# A nanobody at the surface of Internal virion protein A

The surface this nanobody covers on Internal virion protein A is largely helical, a patch of leucine, threonine and methionine beside an acidic loop. The binder's CDR2 lies across the patch, CDR1 meets one end, framework residues meet the loop, and CDR3 reaches alongside.

Target sequence: MITFTDLREAGTEQTLAWLTALSENLRPSDRDEIAATHDLDPLLSLTTSVMLSDMAWIIHADGAPVAVFGCASSGCPGSGLVWMMGTPAMDVRPTALGIARATLPYLRRMHALYPCLWNHIDARNEKSMTWLRWSGFRLLEAHPEHGRERRLFFTFARYDPHV

Starting nanobody: QVQLVESGGGSVQAGGSLRLSCAASGKISDIRMLGWFRQAPGKEREGVAALFLKNGFTYYADSVKGRFTVSLDNAKNTVYLQMNSLKPEDTALYYCAALGPTDDPDSPHGVVMYWGQGTQVTVSA

Folding the sequences together gives this model.
């Protein structure tokens, strides 16, 4: 059973407990992406992402936290940064398909704030790139020396389909 | 655009206390997070404590929870780390850090981490 909890409505202690659990079992690809982009450890990176977001949700599968995602201002009107991190359990079928379908209404909520949702993705993160394409995101320009480890990233974007 | 200057490091016996200070200057009105990181010899830099200015949330690494307290003096634009019950494992170079504005379009949320020079903390057994 897949459920979504709004982190802006959740208590701080409960939120930190879920983020701690996620940080201890992040997908290797997400852990590698964090290391390539920031000097923050995984828990602080997740906490920072949540605290800076306008909207954020945690996903549970069968009662266990498996992913967290949200959006934040990019600094440009009409565009927002979207992000998602999770555990290997989010990629296992049928959970992966259930998450992908259930997340689409939340993308619509984010588009109410930001007609364009975008960010950068580590080229090594093939699972997330597959999910992005399935969800209607498009991969755009390459950035061969992105982040503190100077690695290949792609820009990805999704535009509100009702505009 | 943000400058950070740490002070208060030094040597102390196990069980002792130290208070680190970090004075922030420059374009400080848009700082979103102020925090402390540390790096022991041969280890990766790790987050110790952070204060998120928008909502007042405080983060502590598990290894320091209950012993360290982060606080801010808005009048002096100074963040503090009160370190109590110090252990030899706390020996490290401690860095003040701020998440603040940048012009770099590739930076998430239009921000980047600014770092101080570091101050050494040494805890003797």
């Amino acid at each position: 059973m897949i459920t979504f909890t709004d982190l802006r409505e959740a208590g701080t202690e409960q939120t930190l407990a879920w983020l701690t659990a996620l940080s201890e079992n992040l997908r290797p690809s997400d852990r590698d992406e964090i290391a390539a982009t920031h000097d923050l450890d995984p828990l602080l990176s997740l906490t920072t992402s949540v605290m800076l977001s306008d909207m954020a949700w945690i996903i549970h599968a069968d009662g266990a936290p498996v992913a967290v995602f949200g959006c934040a201002s990019s600094g440009c009107p009409g565009s927002g940064l979207v992000w998602m991190m999770g555990t290997p359990a989010m990629d296992v079928r049928p959970t992966a398909l259930g998450i992908a379908r259930a997340t689409l209404p939340y993308l619509r909520r984010m588009h109410a704030l930001y007609p364009c949702l975008w960010n950068h993705i580590d080229a090594r993160n093939e699972k997330s790139m597959t999910w992005l394409r399935w969800s209607g995101f498009r991969l755009l320009e390459a950035h061969p020396e992105h982040g503190r480890e100077r690695r290949l990233f792609f820009t990805f974007a999704r535009y509100d389909p009702h505009v | 655009q943000v400058q950070l200057v740490e002070s208060g490091g030094g040597s102390v016996q196990a069980g002792g206390s130290l208070r680190l200070s970090c004075a922030a200057s420059g374009k400080i009105s848009d700082i979103r997070m102020l925090g402390w990181f540390r790096q022991a010899p041969g280890k990766e830099r790790e987050g110790v404590a952070a204060l998120f200015l928008k909502n007042g949330f405080t983060y502590y690494a598990d290894s320091v929870k209950g012993r360290f307290t982060v606080s801010l003096d808005n009048a002096k634009n100074t963040v503090y780390l009160q370190m109590n019950s110090l252990k030899p494992e706390d020996t490290a170079l401690y860095y003040c850090a701020a998440l603040g504005p940048t012009d770099d379009p590739d930076s998430p949320h239009g921000v980047v981490m600014y770092w101080g020079q570091g101050t050494q903390v040494t805890v003797s057994a």

All structures and effects described here come from computation, and none is measured in an experiment. Numbering runs sequentially along each chain and follows no antibody scheme. Each step starts from the best design so far and is compared with it, and substitutions are always in the binder.

## The helical patch and the loops around it

True or false: p.Arg32Leu in CDR1 with p.Phe52Tyr in CDR2 changes binding very little? False; predicted binding deteriorates sharply. Beforehand, Arg32 rests against target Leu52, and Phe52 covers target Thr47, Thr48 and Met51. The variant has no reliable placement on the target, so its contacts cannot explain the loss. The starting design stays.

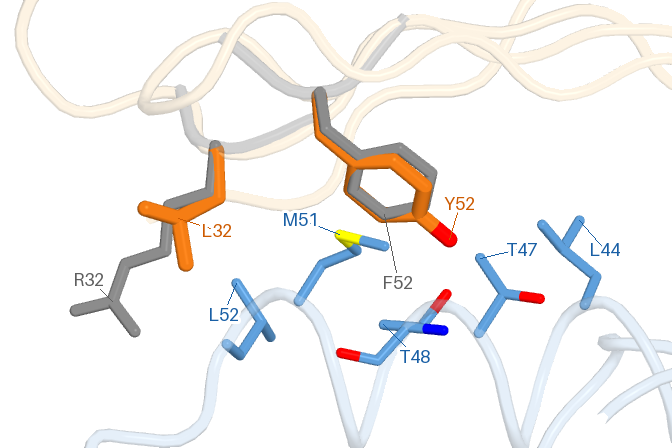
Overlaid on the earlier pose, p.Phe52Tyr and p.Arg32Leu appear by target Thr48, Met51 and Leu52, with old side chains gray, new ones orange and target residues blue. Here and below, any dashes link polar atoms that lie close in one sampled model; the text counts only contacts that most of the models share.

What is your verdict on p.Met33Phe in CDR1 with p.Pro101Arg in CDR3: a help, a hindrance, or neither? A large predicted hindrance. Met33 only grazes target Thr48, and Pro101 has no lasting contact. With both enlarged, no convincing complex emerges, and we cannot say which is responsible. The pair is dropped.

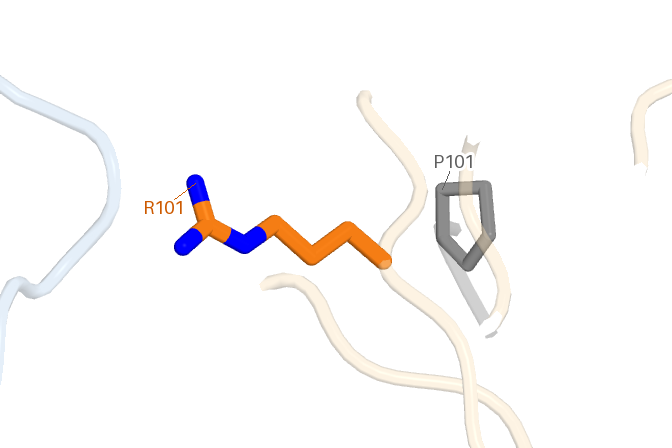
Here p.Pro101Arg is overlaid on the earlier pose, with no target residue near enough to draw.

Would p.Tyr59Arg in CDR2, with p.Leu99Tyr, p.Pro108His and p.Met113Thr in CDR3, make the binder better? Probably not; predicted binding looks far worse. Tyr59 lies against target Leu43 and Leu44, and Met113 against target Leu40, while the other two make only faint contact. Polar replacements may suit these leucines poorly, though the variant's position is too uncertain to tell. We keep the starting design.

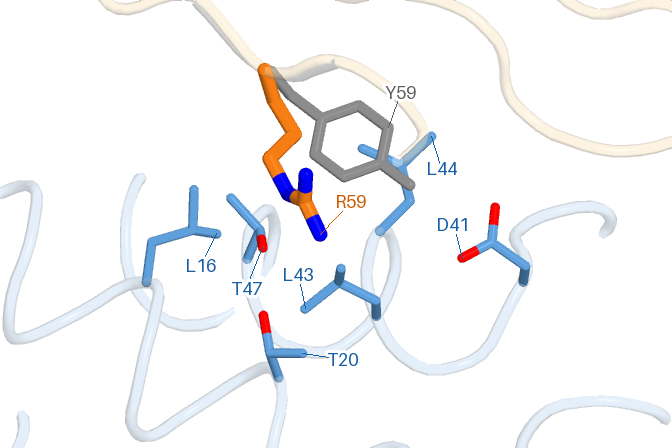
The earlier pose frames p.Tyr59Arg beside target Leu43, Leu44 and Thr47.

Is binding better after p.Ser107Asp and p.His109Gly in CDR3, or not? Better, yes, as modelled. His109 gives up its contact with target Leu81, and Gly109 forms a backbone-to-backbone hydrogen bond with target Ser74. Asp107 brushes target His120 and His146, where serine had no steady partner. Glycine may let the loop approach more closely, but the gain belongs to the pair, and both carry forward.

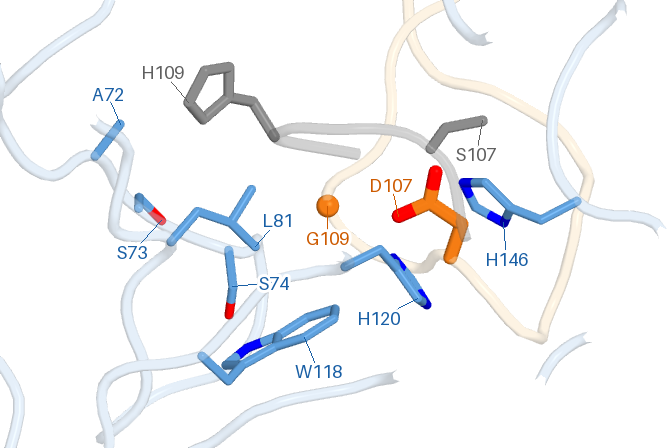
Target Ser74, Leu81, His120 and His146 are drawn around p.His109Gly and p.Ser107Asp.

## CDR2 and the central helix

A quick check on p.Asn55Tyr and p.Tyr59Phe in CDR2: gain, loss, or wash? A large predicted loss. Asn55 skims target Met51, and Tyr59 covers target Leu43 and Leu44; afterwards the binder cannot be placed with confidence. Phenylalanine keeps the ring, so the missing hydroxyl or the added bulk at 55 could be the trouble. Neither is kept.

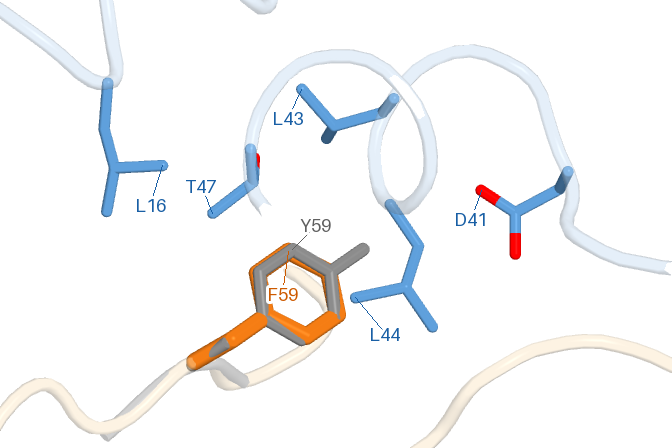
Superimposed on the earlier pose, p.Tyr59Phe is shown with target Asp41, Leu43 and Leu44.

True or false: p.Phe52Thr with p.Lys54Asn in CDR2 makes little difference? False; computed binding deteriorates greatly. Phe52 spans target Thr47, Thr48 and Met51, while Lys54 just reaches target Asp54. Threonine probably covers less of the helix, and asparagine removes a positive charge near an acid. No dependable bound arrangement remains, and the pair is discarded.

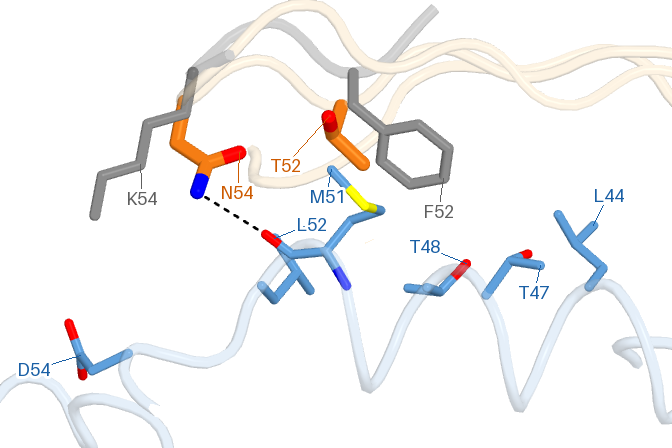
This view shows p.Phe52Thr and p.Lys54Asn with target Thr48, Met51 and Asp54.

Your verdict on p.Phe52Tyr alone: help, hindrance, or neither? A help, by prediction. The ring keeps its contacts with target Thr47, Thr48 and Met51, and the residue gains a hydrogen bond to Thr48. Threonine offers both a methyl group and a hydroxyl, which plausibly suits a ring with a polar tip. Tyr52 carries forward, although it was part of the losing pair in the first step: a combination can hide a useful substitution.

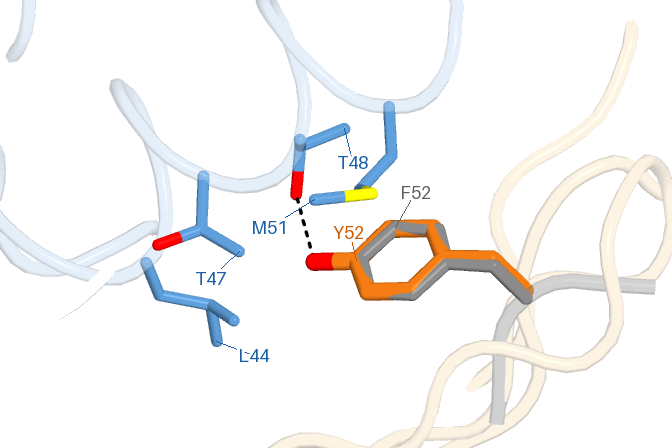
Target Leu44, Thr47, Thr48 and Met51 surround p.Phe52Tyr.

Would p.Tyr52His and p.Tyr59Asn in CDR2, with p.Gly109Ala and p.Val111Leu in CDR3, improve the binder? Probably not; modelled binding looks much worse. Both tyrosines on the helix give way to smaller polar residues, which may cover it less well. Gly109, now only brushing target Ser74 and Leu81, and Val111, grazing target His38, both grow. The variant yields no trustworthy contacts and is set aside.

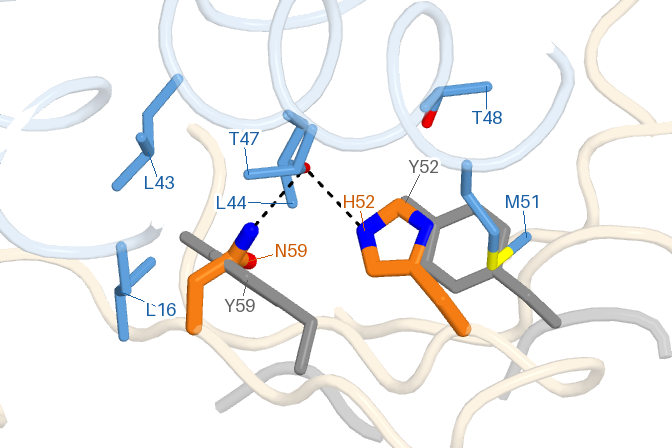
Here p.Tyr52His and p.Tyr59Asn appear with target Leu43, Leu44, Thr48 and Met51.

## The flanking loops and the end of the helix

Is binding better after p.Pro101Arg and p.Gly110Glu in CDR3, or not? Yes, it is predicted to be better. Neither old residue has a steady contact. Arg101 now hydrogen-bonds to the backbone of target Ser73 and Ser74 and lies against Gly75, while Glu110 skims target His146. Framework Trp115 also gains a hydrogen bond to target Asp39. Arginine's reach and hydrogen-bond donors suit exposed backbone carbonyls, though its share of the gain is not isolated. Both substitutions are kept.

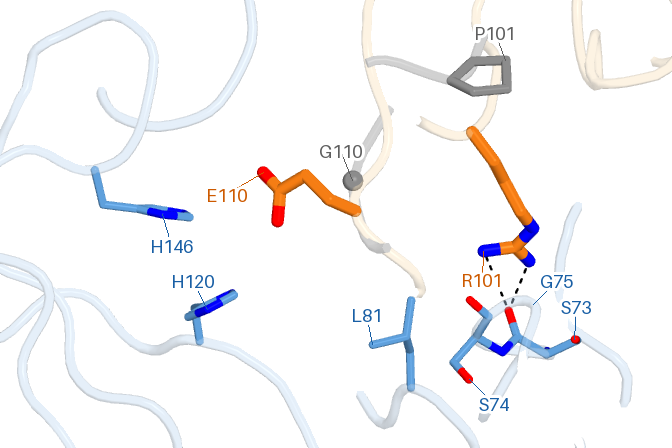
Target Ser73, Ser74, Gly75 and His146 accompany p.Pro101Arg and p.Gly110Glu.

A quick check on p.Lys54Arg in CDR2 with p.Val111Thr in CDR3: gain, loss, or wash? A predicted wash. By now Lys54 makes a salt bridge with target Asp54 and a hydrogen bond to the backbone of target Ser53. Arginine preserves these and also bonds to the backbone of target Leu52, while position 111 loses its faint contact with target His38. Keeping the charge may be why so little changes. The best design so far stands.

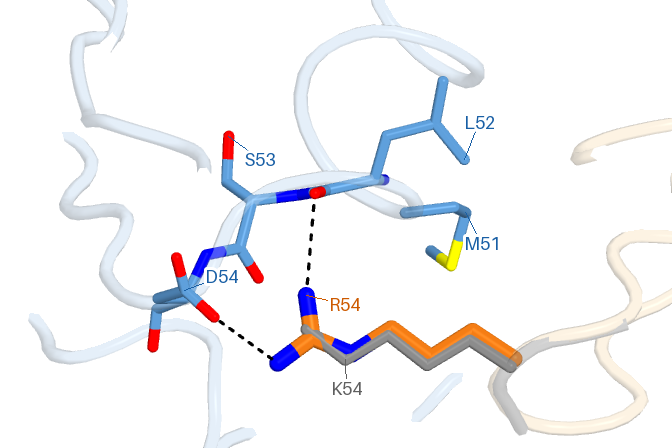
This close-up shows p.Lys54Arg with target Leu52, Ser53 and Asp54.

True or false: p.Val111Thr alone changes binding very little? True, as computed. Threonine is about valine's size and touches target His38 just as lightly. Elsewhere, Met113 loses contact with target Leu40 and Trp115 loses its hydrogen bond to target Asp39, at no evident cost. Val111 stays.

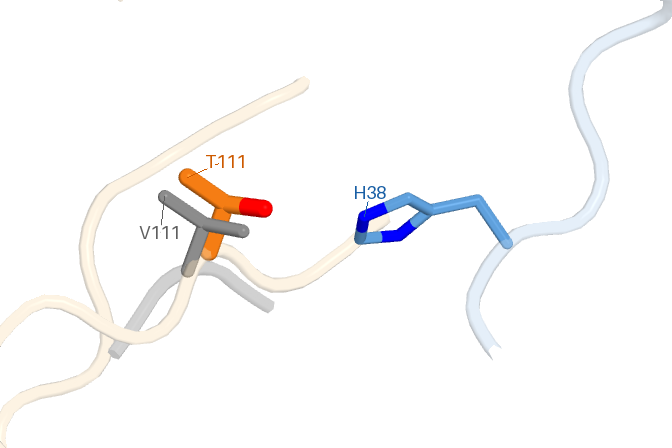
Target His38 is drawn beside p.Val111Thr.

What is your verdict on p.Asn55Ala in CDR2 with p.Leu99Arg in CDR3: help, hindrance, or neither? A severe hindrance, the prediction says. Asn55 only skims target Met51, and Leu99 target Thr48 and Leu52, so the old contacts hardly explain why the variant finds no clear position. A charge beside that largely nonpolar patch may be costly. Neither substitution is retained.

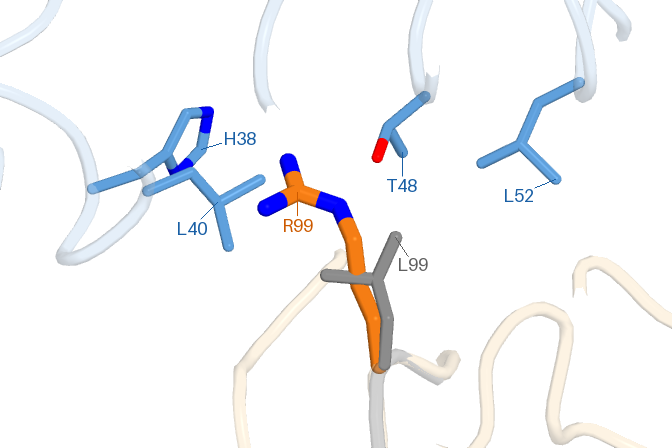
Laid onto the earlier pose, p.Leu99Arg appears with target His38, Leu40, Thr48 and Leu52.

## Across the helix and its rim

Would p.Arg32Asn, p.Tyr52Ser, p.Tyr59Arg and p.Glu110Asn, spread over all three CDRs, make the binder better? Probably not; expected binding looks far worse. Arg32 leans on target Leu52, Glu110 grazes target His146, and the tyrosines cover the helix, with Tyr52 bonding to both the side chain and backbone of target Thr48. Losing the rings is a plausible cause, but there is no reliable complex to inspect. The set is dropped.

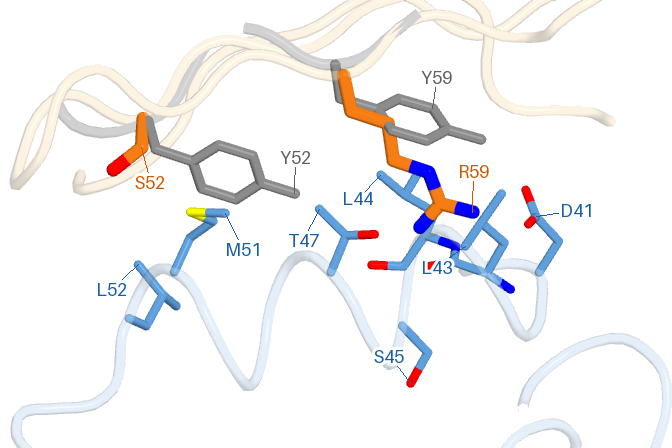
The earlier pose frames p.Tyr59Arg and p.Tyr52Ser with target Leu43, Leu44, Thr47 and Met51.

Is binding better after p.Tyr52Leu and p.Phe57Gln in CDR2, with p.Arg101Asn and p.Val111Ala in CDR3? No, it is predicted to be far worse. The set removes the Tyr52 ring, the Phe57 ring from target Thr12, Leu16 and Met51, and the long Arg101 side chain from the target's Ser74 loop. It also trims Val111 near target His38. Lost coverage and reach could both matter; the variant's placement is unresolved, and it is discarded.

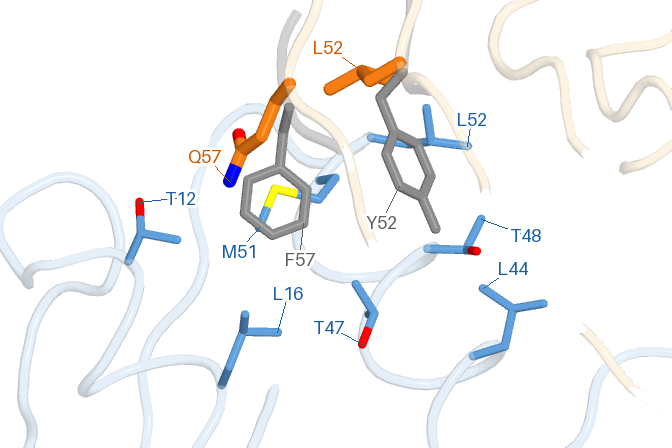
Overlaid on the earlier pose, p.Tyr52Leu and p.Phe57Gln appear with target Thr12, Leu16, Thr48 and Met51.

A quick check on p.Arg32Leu in CDR1, p.Lys54Arg in CDR2, and p.Val111Thr and p.Val112Glu in CDR3: gain, loss, or wash? A predicted gain, and all four carry forward. Leu32 keeps the contact with target Leu52, now leucine against leucine, and Arg54 joins it while retaining the links to target Ser53 and Asp54.

Target His38, which Val111 only grazed, now forms hydrogen bonds with the backbone and side chain of Thr111. Binder Leu99 and Met113 settle against it, and Glu112 brushes it where valine had no steady contact. Since Thr111 brought no gain alone or with Arg54, the result probably depends on Leu32, Glu112 or their interplay with the others.

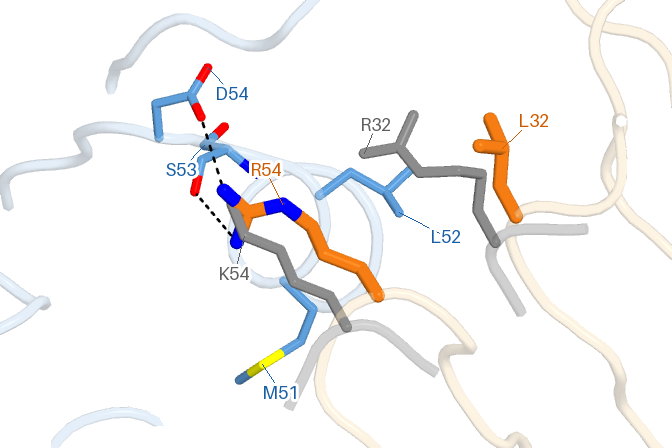
Target Met51, Leu52, Ser53 and Asp54 are shown with p.Lys54Arg and p.Arg32Leu.

True or false: p.Tyr52Val in CDR2, with p.Asp106Tyr, p.Pro108Val and p.Gly109Asn in CDR3, changes little? False; modelled binding deteriorates steeply. Valine lacks the ring and hydroxyl that Tyr52 presents to target Thr48. Asp106 has no steady partner, and Pro108 and Gly109 make only light contacts around target Trp118, though replacing proline and glycine could reshape the loop. No credible complex separates these explanations, and the set is rejected.

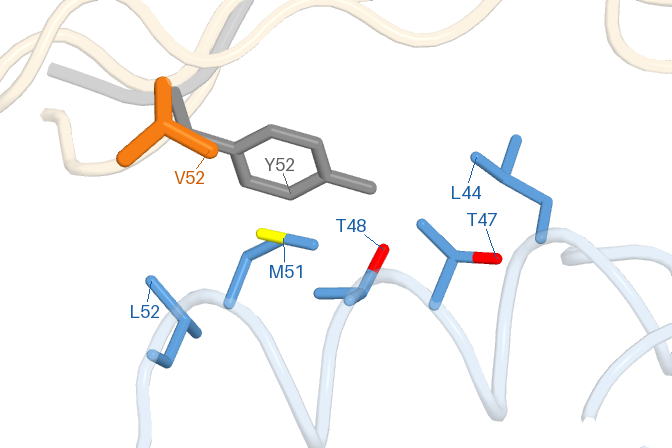
Superimposed on the earlier pose, p.Tyr52Val is drawn with target Thr47, Thr48 and Met51.

Your verdict on p.Thr111Asp in CDR3: help, hindrance, or neither? A predicted hindrance. Thr111 hydrogen-bonds to target His38, whereas aspartate holds no steady contact. Leu99 also leaves target His38, Arg101 leaves target Gly75, and Asp107 loses a hydrogen bond it has acquired to target His120. New bonds from Arg54 and Gly109 to the target backbone apparently do not compensate. Both valine and threonine are tolerated here, so a negative charge or the loss of their branched shape may unsettle CDR3. Thr111 stays.

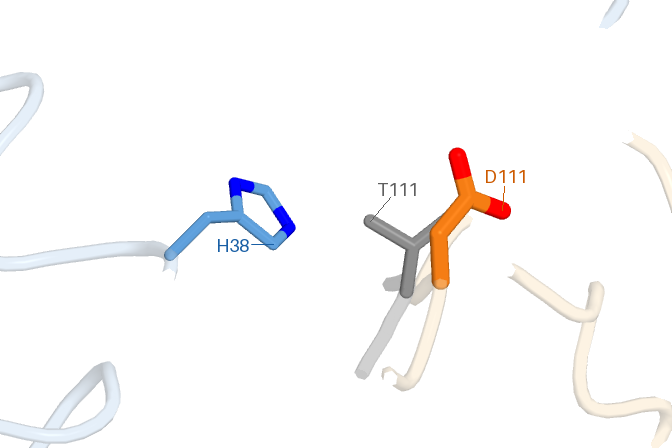
Here p.Thr111Asp is shown next to target His38.

Would p.Leu32Phe in CDR1, p.Arg54Leu and p.Asn55Val in CDR2, and p.Glu110Ala in CDR3 make the binder better? Probably not; predicted binding looks far worse. Leucine cannot reproduce Arg54's salt bridge to target Asp54, and valine lacks the amide of Asn55, which by now bonds to the backbone of target Met51. Leu32 on target Leu52 and Glu110 near target His146 change too. Lost polar contacts may be responsible, but the variant cannot be reliably positioned, and it is dropped.

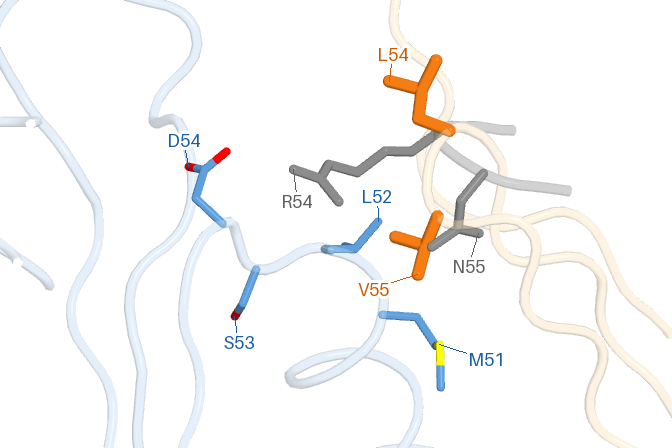
The earlier pose frames p.Arg54Leu and p.Asn55Val with target Met51, Ser53 and Asp54.

## The whole interface

The best design overall carries p.Arg32Leu, p.Phe52Tyr, p.Lys54Arg, p.Pro101Arg, p.Ser107Asp, p.His109Gly, p.Gly110Glu, p.Val111Thr and p.Val112Glu. Its predicted binding is far better than the starting design's, and its interface is modelled with confidence.

Final nanobody: QVQLVESGGGSVQAGGSLRLSCAASGKISDILMLGWFRQAPGKEREGVAALYLRNGFTYYADSVKGRFTVSLDNAKNTVYLQMNSLKPEDTALYYCAALGRTDDPDDPGETEMYWGQGTQVTVSA

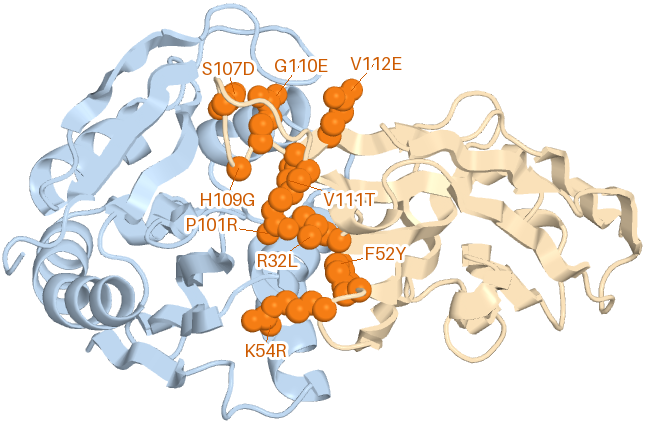
The whole complex shows the target in pale blue and the binder in pale orange, with side chains that differ from the start as orange spheres.

So what does this target want? On its helical patch, the predictions favor aromatic side chains at binder positions 52, 57 and 59. The clearest evidence is for Tyr52, which adds hydrogen bonding to ring contact. The unchanged framework holds the neighboring surface, with Phe37 on target Leu40 and Leu44, and Arg45 and Trp115 at target Asp39.

Around the rim, they favor Leu32 against target Leu52, a positive residue at 54 facing target Asp54, and Arg101 reaching the backbone around target Ser74. The preferred CDR3 also has Asp107 by target His120, glycine at 109, and Thr111, Leu99 and Met113 gathered around target His38. Most of these preferences rest on combinations.

The predictions argue against aspartate at 111 and against trading the CDR2 rings for smaller or charged side chains. Every variant replacing Asn55, Tyr59 or Leu99 also fares far worse, always alongside other substitutions, so the cautious choice is to keep them.